Reading an antibody interface against a carrier domain

The starting design is an antibody Fv set against a carrier domain-containing protein from Bacteroidota. Every structure and binding effect described here is computed, and none is measured.

Target: MDILNLIYESIDEINLDLESGKQIEKREDAILFGANSNLDSMGLVNLITIVEQKIEDITGEFISIADERAMSMEYNPFSDVSSLKKHVEMLLDENKN

Starting design: VH: QVQLQQSAAELARPGASVKMSCKASGYTFTEHNIHWVKQRPGQGLEWIGYIQPKRDETEYNQNFKDKTTLTADKSSSTAYMQLNSLTSEDSAVYYCARRGESGALAYWGQGTLVTVSA VL: DIVLTQSPASLAVSLGQRATISCRASESLQLFGVQLFNWFQQTPGQPPKLLIYGTSNLESGVPARFSGSGSGTDFSLNIHPMEEDDTAMYFCQQYLFFILTFGGGTKLEIK

The two are predicted to dock like this:
Amino acid sequence: MDILNLIYESIDEINLDLESGKQIEKREDAILFGANSNLDSMGLVNLITIVEQKIEDITGEFISIADERAMSMEYNPFSDVSSLKKHVEMLLDENKN
Amino acid sequence: QVQLQQSAAELARPGASVKMSCKASGYTFTEHNIHWVKQRPGQGLEWIGYIQPKRDETEYNQNFKDKTTLTADKSSSTAYMQLNSLTSEDSAVYYCARRGESGALAYWGQGTLVTVSA
Amino acid sequence: DIVLTQSPASLAVSLGQRATISCRASESLQLFGVQLFNWFQQTPGQPPKLLIYGTSNLESGVPARFSGSGSGTDFSLNIHPMEEDDTAMYFCQQYLFFILTFGGGTKLEIK
């Protein structure tokens, strides 16, 4: 599974609802959620929901990305595309164990 | 049992630098970030940033990114904060702190007083 | 940047009465069903002490006379009954973006 491409496809979907000047770029260092980001809390929830669904469509199993554990982490797993990718990879590895 | 022991008070002149320490014990140092907080006399609390000792990665409050450098030494379980180009506005107590299981800053050092005087 | 505005800046309350401290955020602090908001107490010469996490959960060892409430942008710390040991500074704090902001503080003292 190409997690980076899956995130980029999810970004394409949320960008349909954003003005062209506020769209999220498809690159690993693109800012997703943090100070001065274009996504507010609802935008982040929408993005994460799409990612969760795409993973379930491929694997047949639901993994929860948007949960209380994410907010208890020592760092922001949603800050940029790279951080989200690493977080998704970590969650998928936990399901194999 | 989690303890954060901070270094002694510092007296410095304007333009100098100081480096203070925060020695951690009672837990696995690399598994938790160390946060730093400034408090000027009679004033509120300002979050400076944190260091993630496992990866030597930092996050800074924008107001402090040019003023401070956060580092950690895993072998001694010690976090450091360096203040550069000191002015009287840097005179404050500086705390280190760690998140508890709730995610809130539950563990605090006793503070290091920095006094900057001409 | 998220701004936390505490009110009042100073409050004097008689022993046994109710003290209420308010904190307003410049934007909602809720994410994934979690309110990213805490209260701290600080007595002179001491580091801050965590009182309440997640808006309403008492930290271990904190007396039941402390309570927190609120959601979104409006939060309150309530102390009832007021006791002598409660004379301190109180700070609200948020971490929505994993970047921490404190309120300006409220000085609480016995009237």

Numbering is sequential along each chain. Residues marked heavy or light are the antibody's, and the others are the target's. At the start, heavy H32 and N33 hydrogen-bond to E74, and heavy R99 to the backbone of M71 and M73. Light CDR1 and CDR3 lie on a largely hydrophobic surface around F33 and M71. Each variant is compared with the best design so far, the incumbent.

Q: Heavy N33 hydrogen-bonds to E74, light F32 packs around L44 and M71, light Q35 has no steady contact, and light I99 grazes A35. What follows from heavy N to A at position 33, with light F to R at 32, Q to R at 35 and I to Q at 99?

A: Predicted affinity increases, and this becomes the incumbent. Light R32 forms a salt bridge with E52 and a hydrogen bond to T49, light R35 brushes E68, and light Q99 meets F33. Heavy A33 keeps the backbone bond to E74. Positive charge plausibly suits this acidic target, though no change is isolated.

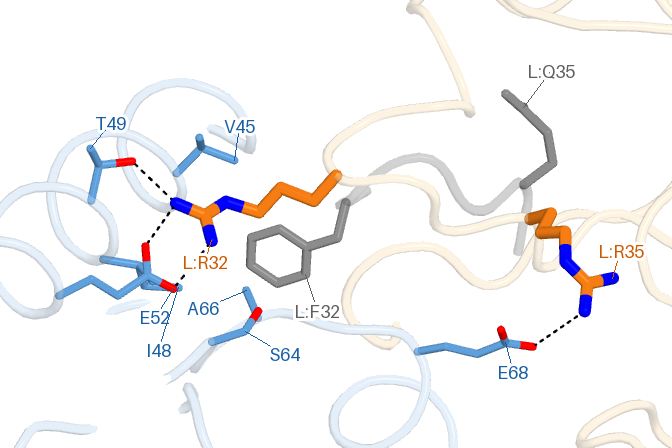
Light F32R and Q35R near target T49, E52 and E68, with old side chains gray, new ones orange and target residues blue. Only one of the repeated predictions is pictured each time, with dashes for its possible hydrogen bonds; the text follows the consensus of the predictions, so the two can differ.

Q: Heavy E57 in CDR2 touches Y75, heavy G103 in CDR3 has no lasting contact, and light V34 meets D67 and M71. What about heavy E to R at position 57 and G to A at 103, with light V to L at 34?

A: The variant ranks higher and takes over. Heavy R57 adds hydrogen bonds to S79, S83 and the N76 backbone, heavy A103 reaches S72, and light L34 adds E68. Longer reach may explain the shared gain.

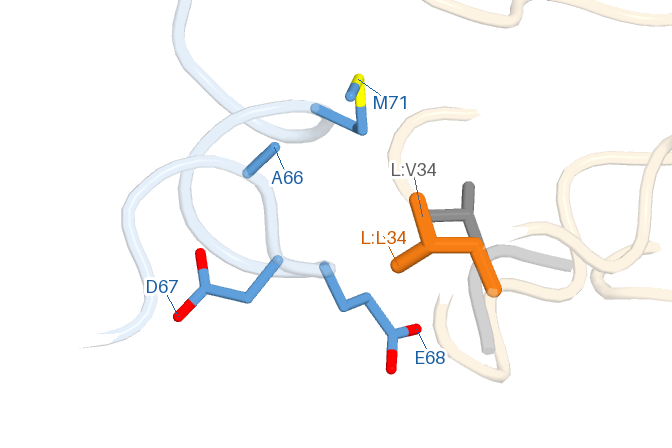
Light V34L beside target D67, E68 and M71.

Q: Heavy Y50 bonds to the N76 backbone, heavy A103 touches S72, light L34 lies along D67, and light F98 spans A70 to P77. Suppose we make heavy Y to F at position 50 and A to Y at 103, with light L to V at 34 and F to N at 98?

A: A far weaker binder is expected, with no reliable pose. Losing the tyrosine hydroxyl and the light CDR3 ring could both matter.

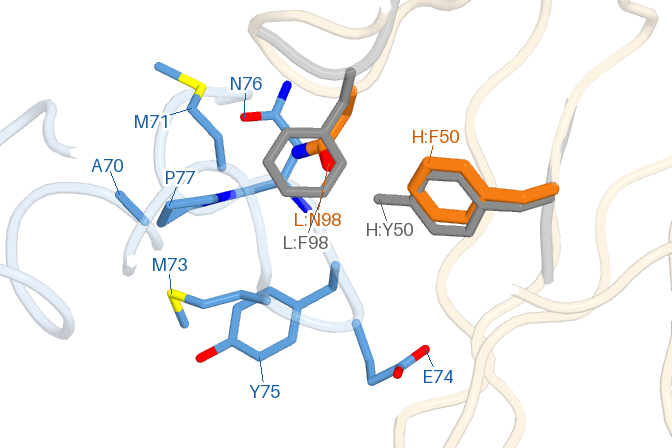
Light F98N and heavy Y50F on the incumbent's pose, near target M71, Y75 and N76.

Q: Heavy R99 bonds to target backbone, light R32 pairs with E52, and light L36 rests on M71. How does heavy R to E at position 99 fare, with light R to Y at 32 and L to K at 36?

A: It ranks far lower, and its placement is uncertain. Glutamate cannot donate hydrogen bonds to backbone carbonyls, and lysine may bury charge against M71.

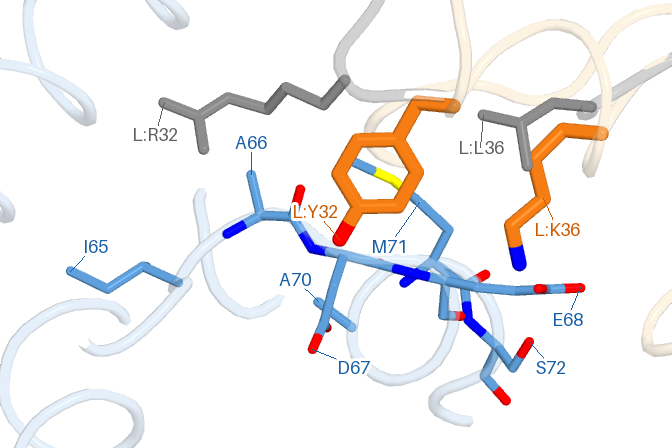
Light R32Y and L36K on the incumbent's pose, near target A66 and M71.

Q: Light R32 holds T49 and E52, L34 of that chain covers D67, E68 and M71, and light L96 skims S41 and M71. What of light R to W at position 32, L to K at 34 and L to Q at 96?

A: Predicted affinity decreases sharply. Light W32 turns toward E68 and M71, while light K34 and Q96 find no steady partner. The new packing apparently cannot repay the lost salt bridge and leucine contacts.

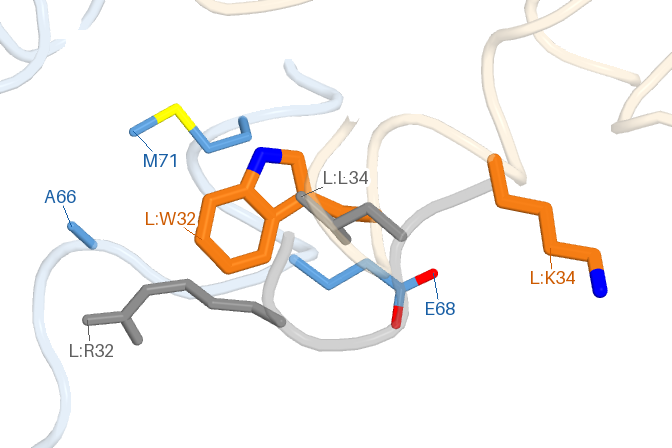
Light R32W and L34K near target E68 and M71, with the old binder laid onto the new pose.

Q: Heavy R57 bonds to S79 and S83, light L36 touches M71, and light F97 now nestles among F33, L44, V45, I48, M71 and F78. What happens with heavy R to Y at position 57, plus light L to K at 36 and F to D at 97?

A: The set is expected to hurt badly, and no trustworthy pose emerges. Placing a carboxylate in that hydrophobic pocket is a likely cost.

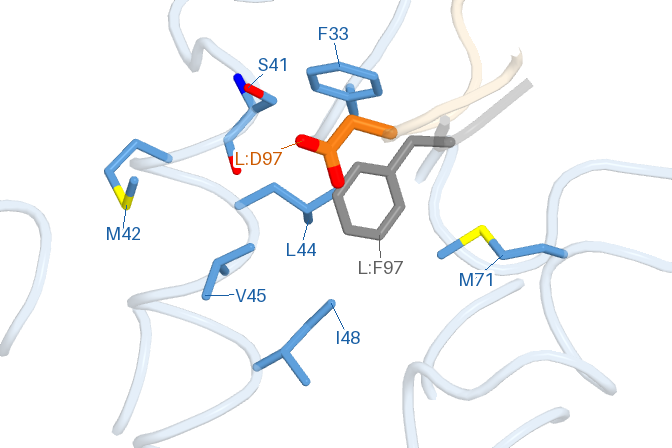
Light F97D on the incumbent's pose, among target F33, L44 and I48.

Q: Heavy H32 bonds to E74, heavy E59 leans on N76, and light F97 occupies the pocket. And if we make heavy H to Y at position 32 and E to L at 59, with light F to W at 97?

A: The variant ranks far lower, without a dependable pose. Tryptophan may be too bulky, although the heavy changes could also be responsible.

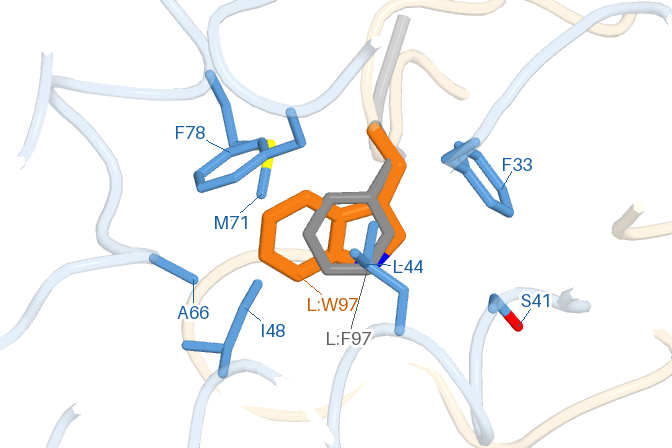
Light F97W on the incumbent's pose, near target F33, L44 and F78.

Q: Heavy Y50 lies against Y75, light L31 grazes M42 and V45, and light R32 pairs with E52. Where does heavy Y to N at position 50 lead, with light L to T at 31 and R to Y at 32?

A: It is predicted to bind more weakly. Heavy N50 and light T31, perhaps too short, make no steady contact, and light Y32 settles on V45. A new salt bridge from light R35 to E68 seems insufficient compensation.

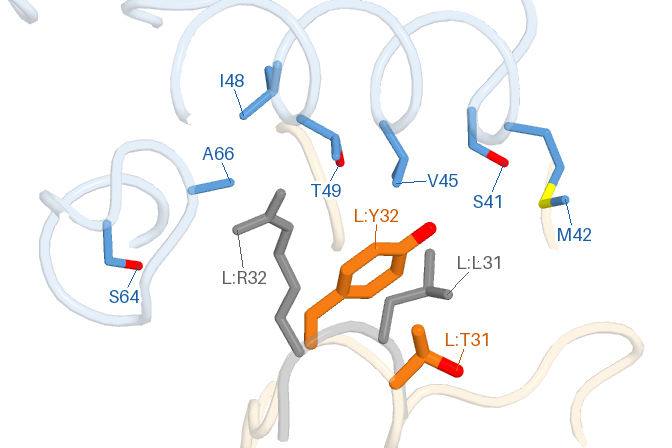
Light R32Y and L31T near target V45 and T49.

Q: Heavy Y50 and E59 contact N76, heavy R99 bonds to target backbone, and light F97 sits in the pocket. What about heavy Y to F at position 50, E to P at 59 and R to K at 99, with light F to W at 97?

A: Predicted affinity decreases steeply, and the pose is unresolved. Proline may distort heavy CDR2, while heavy F50 and light W97 each recur from low-ranking variants.

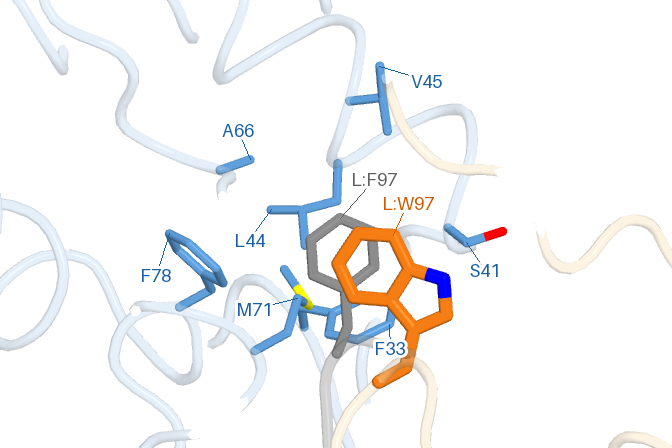
Light F97W among target F33, V45 and M71.

Q: Heavy Q52 touches Y75, heavy R99 bonds to the M71 and M73 backbone, and light F37 has no stable target contact. What comes of heavy Q to Y at position 52 and R to K at 99, with light F to M at 37?

A: This is expected to be a stronger binder and becomes the incumbent. Heavy Y52 packs against both E74 and Y75, heavy K99 keeps the M73 bond, and heavy E59 gains one to S79. The broader ring may help, but contacts reveal no role for light M37.

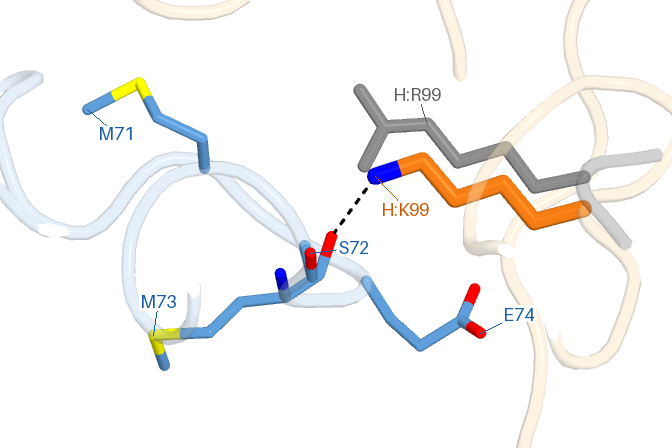
Heavy R99K beside target M71 and M73.

Q: Heavy Y52 covers E74 and Y75, light R32 holds T49 and E52, and light F98 lies across M71, Y75 and P77. How about heavy Y to N at position 52, with light R to H at 32 and F to L at 98?

A: It ranks far lower and cannot be placed with confidence. Smaller side chains probably give up packing, and histidine, short and mostly neutral, is a poor substitute in a salt bridge.

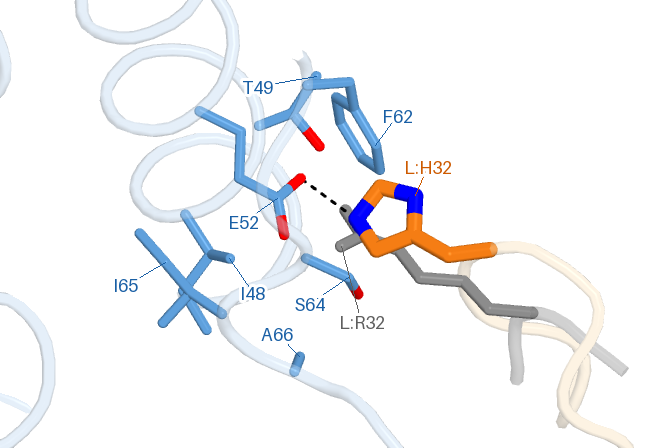
Light R32H near target T49 and E52.

Q: Heavy R57 bonds to N76, S79 and S83, light R32 pairs with E52, and light Y95 and F98 touch M71. What does heavy R to K at position 57 do, with light R to Y at 32, Y to L at 95 and F to N at 98?

A: Much weaker binding is predicted. Heavy K57 gains a salt bridge to D80, light L95 still meets M71, and light N98 bonds to the E74 backbone. Yet light Y32 abandons E52 and most of the phenylalanine's packing disappears, which probably outweighs the gains.

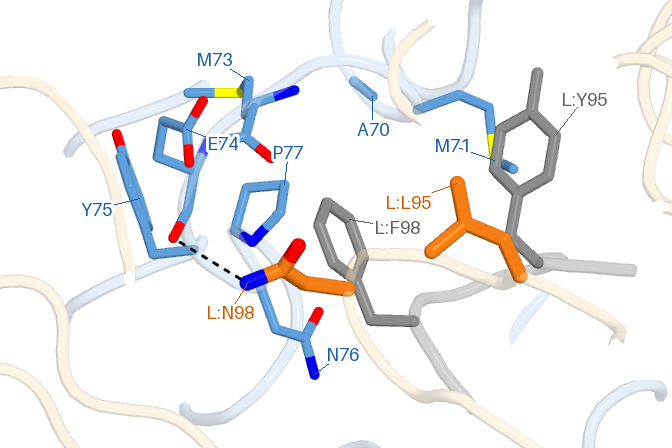
Light F98N and Y95L near target M71, E74 and Y75.

Q: Heavy R57 reaches S79 and S83, while light L36, F97 and F98 surround M71. Suppose we make heavy R to T at position 57, with light L to M at 36, F to R at 97 and F to V at 98?

A: Predicted affinity decreases greatly, with no credible pose. Removing both rings and putting charge in the pocket likely disrupts the hydrophobic core of the interface.

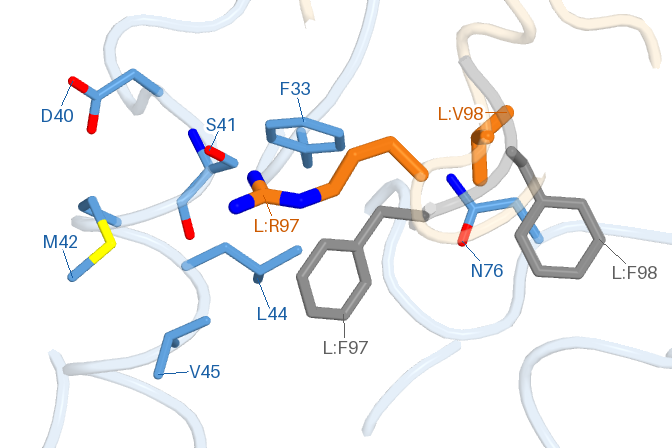
Light F97R and F98V on the incumbent's pose, near target F33, L44 and N76.

Q: Heavy A33 makes a backbone bond to E74, heavy R57 bonds to S79 and S83, light L31 brushes A66 and M71, and light Y95 meets M71. What of heavy A to G at position 33 and R to Y at 57, with light L to H at 31 and Y to W at 95?

A: These changes are expected to hurt considerably. Heavy G33 and light W95 preserve their contacts, and light H31 grazes V45. Heavy Y57 packs without hydrogen-bonding, and heavy Y50 loses its N76 bond, suggesting that this polar network matters.

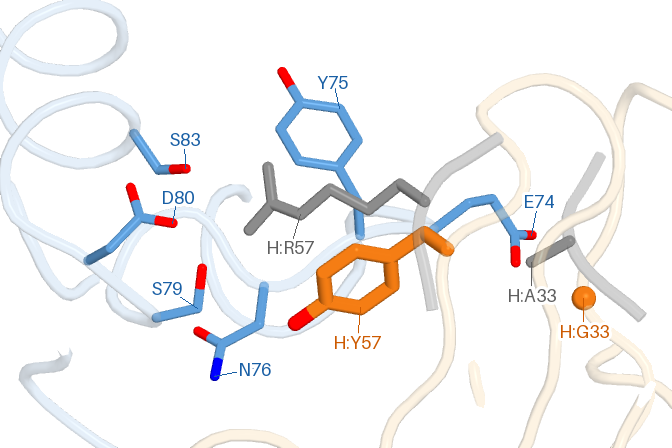
Heavy R57Y and A33G near target E74, N76, S79 and S83.

Q: Heavy H32 bonds to E74, light L34 touches D67 and E68, and light F97 fills the pocket. How does heavy H to S at position 32 fare, with light L to I at 34 and F to Y at 97?

A: The variant ranks far lower. Heavy S32 scarcely reaches E74, light I34 keeps its partners, and light Y97 stays in the pocket but leaves I48. The lost hydrogen bond or a buried hydroxyl could be the cause.

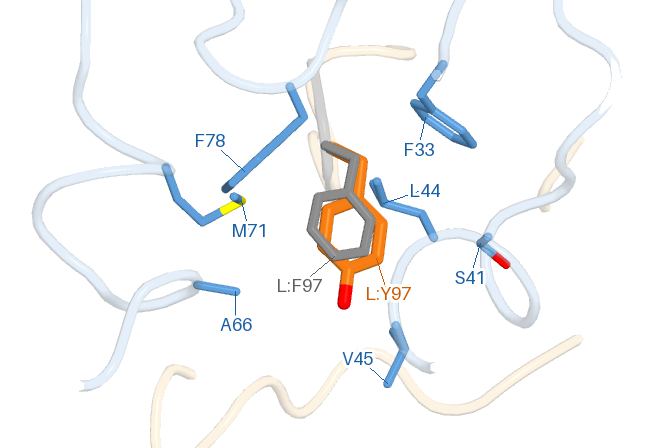
Light F97Y among target F33, L44 and F78.

Q: Heavy Y50 contacts Y75 and N76, and light F97 and F98 flank M71. What follows from heavy Y to W at position 50, with light F to L at both 97 and 98?

A: It is predicted to bind far more weakly, and its pose is in doubt. Leucine may underfill spaces that suit flat rings, and tryptophan lacks the hydroxyl.

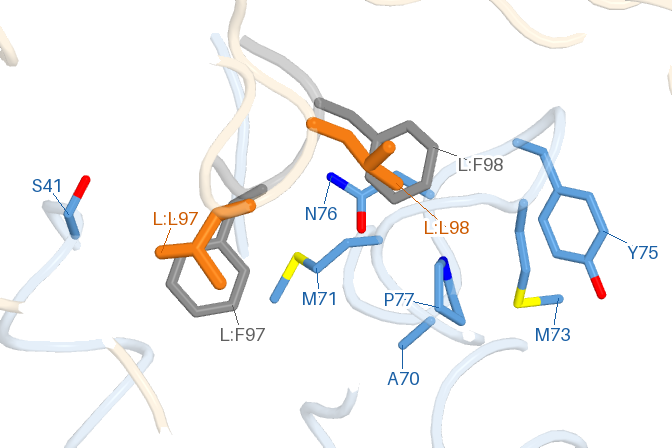
Light F97L and F98L near target M71, Y75 and P77.

The best design overall is the incumbent that gained heavy Y52, heavy K99 and light M37, and it ranks far above the start with a confidently predicted interface.

Its sequence: VH: QVQLQQSAAELARPGASVKMSCKASGYTFTEHAIHWVKQRPGQGLEWIGYIYPKRDRTEYNQNFKDKTTLTADKSSSTAYMQLNSLTSEDSAVYYCARKGESAALAYWGQGTLVTVSA VL: DIVLTQSPASLAVSLGQRATISCRASESLQLRGLRLMNWFQQTPGQPPKLLIYGTSNLESGVPARFSGSGSGTDFSLNIHPMEEDDTAMYFCQQYLFFQLTFGGGTKLEIK

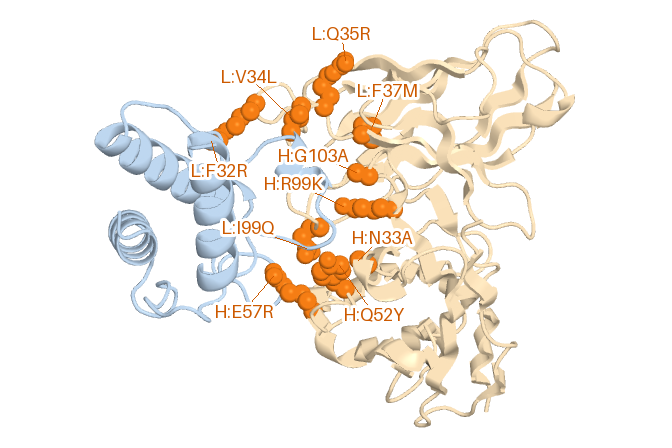
The final complex, target pale blue and binder pale orange, with side chains that differ from the start as orange spheres.

Because the changes come in groups, each preference is an inference. The predictions favor phenylalanine at light 97, in the pocket lined by F33, L44, I48 and F78, and at light 98, across M71, Y75 and P77, with leucine at light 36 against M71. Around that core they favor arginine at light 32 for E52 and at heavy 57 for S79 and S83. The E74 to N76 loop appears to suit histidine at heavy 32 and tyrosines at heavy 50 and 52, while lysine or arginine at heavy 99 serves the M73 backbone. They disfavor charge in the hydrophobic core, resizing either phenylalanine, and trading the arginines' polar contacts for aromatic packing.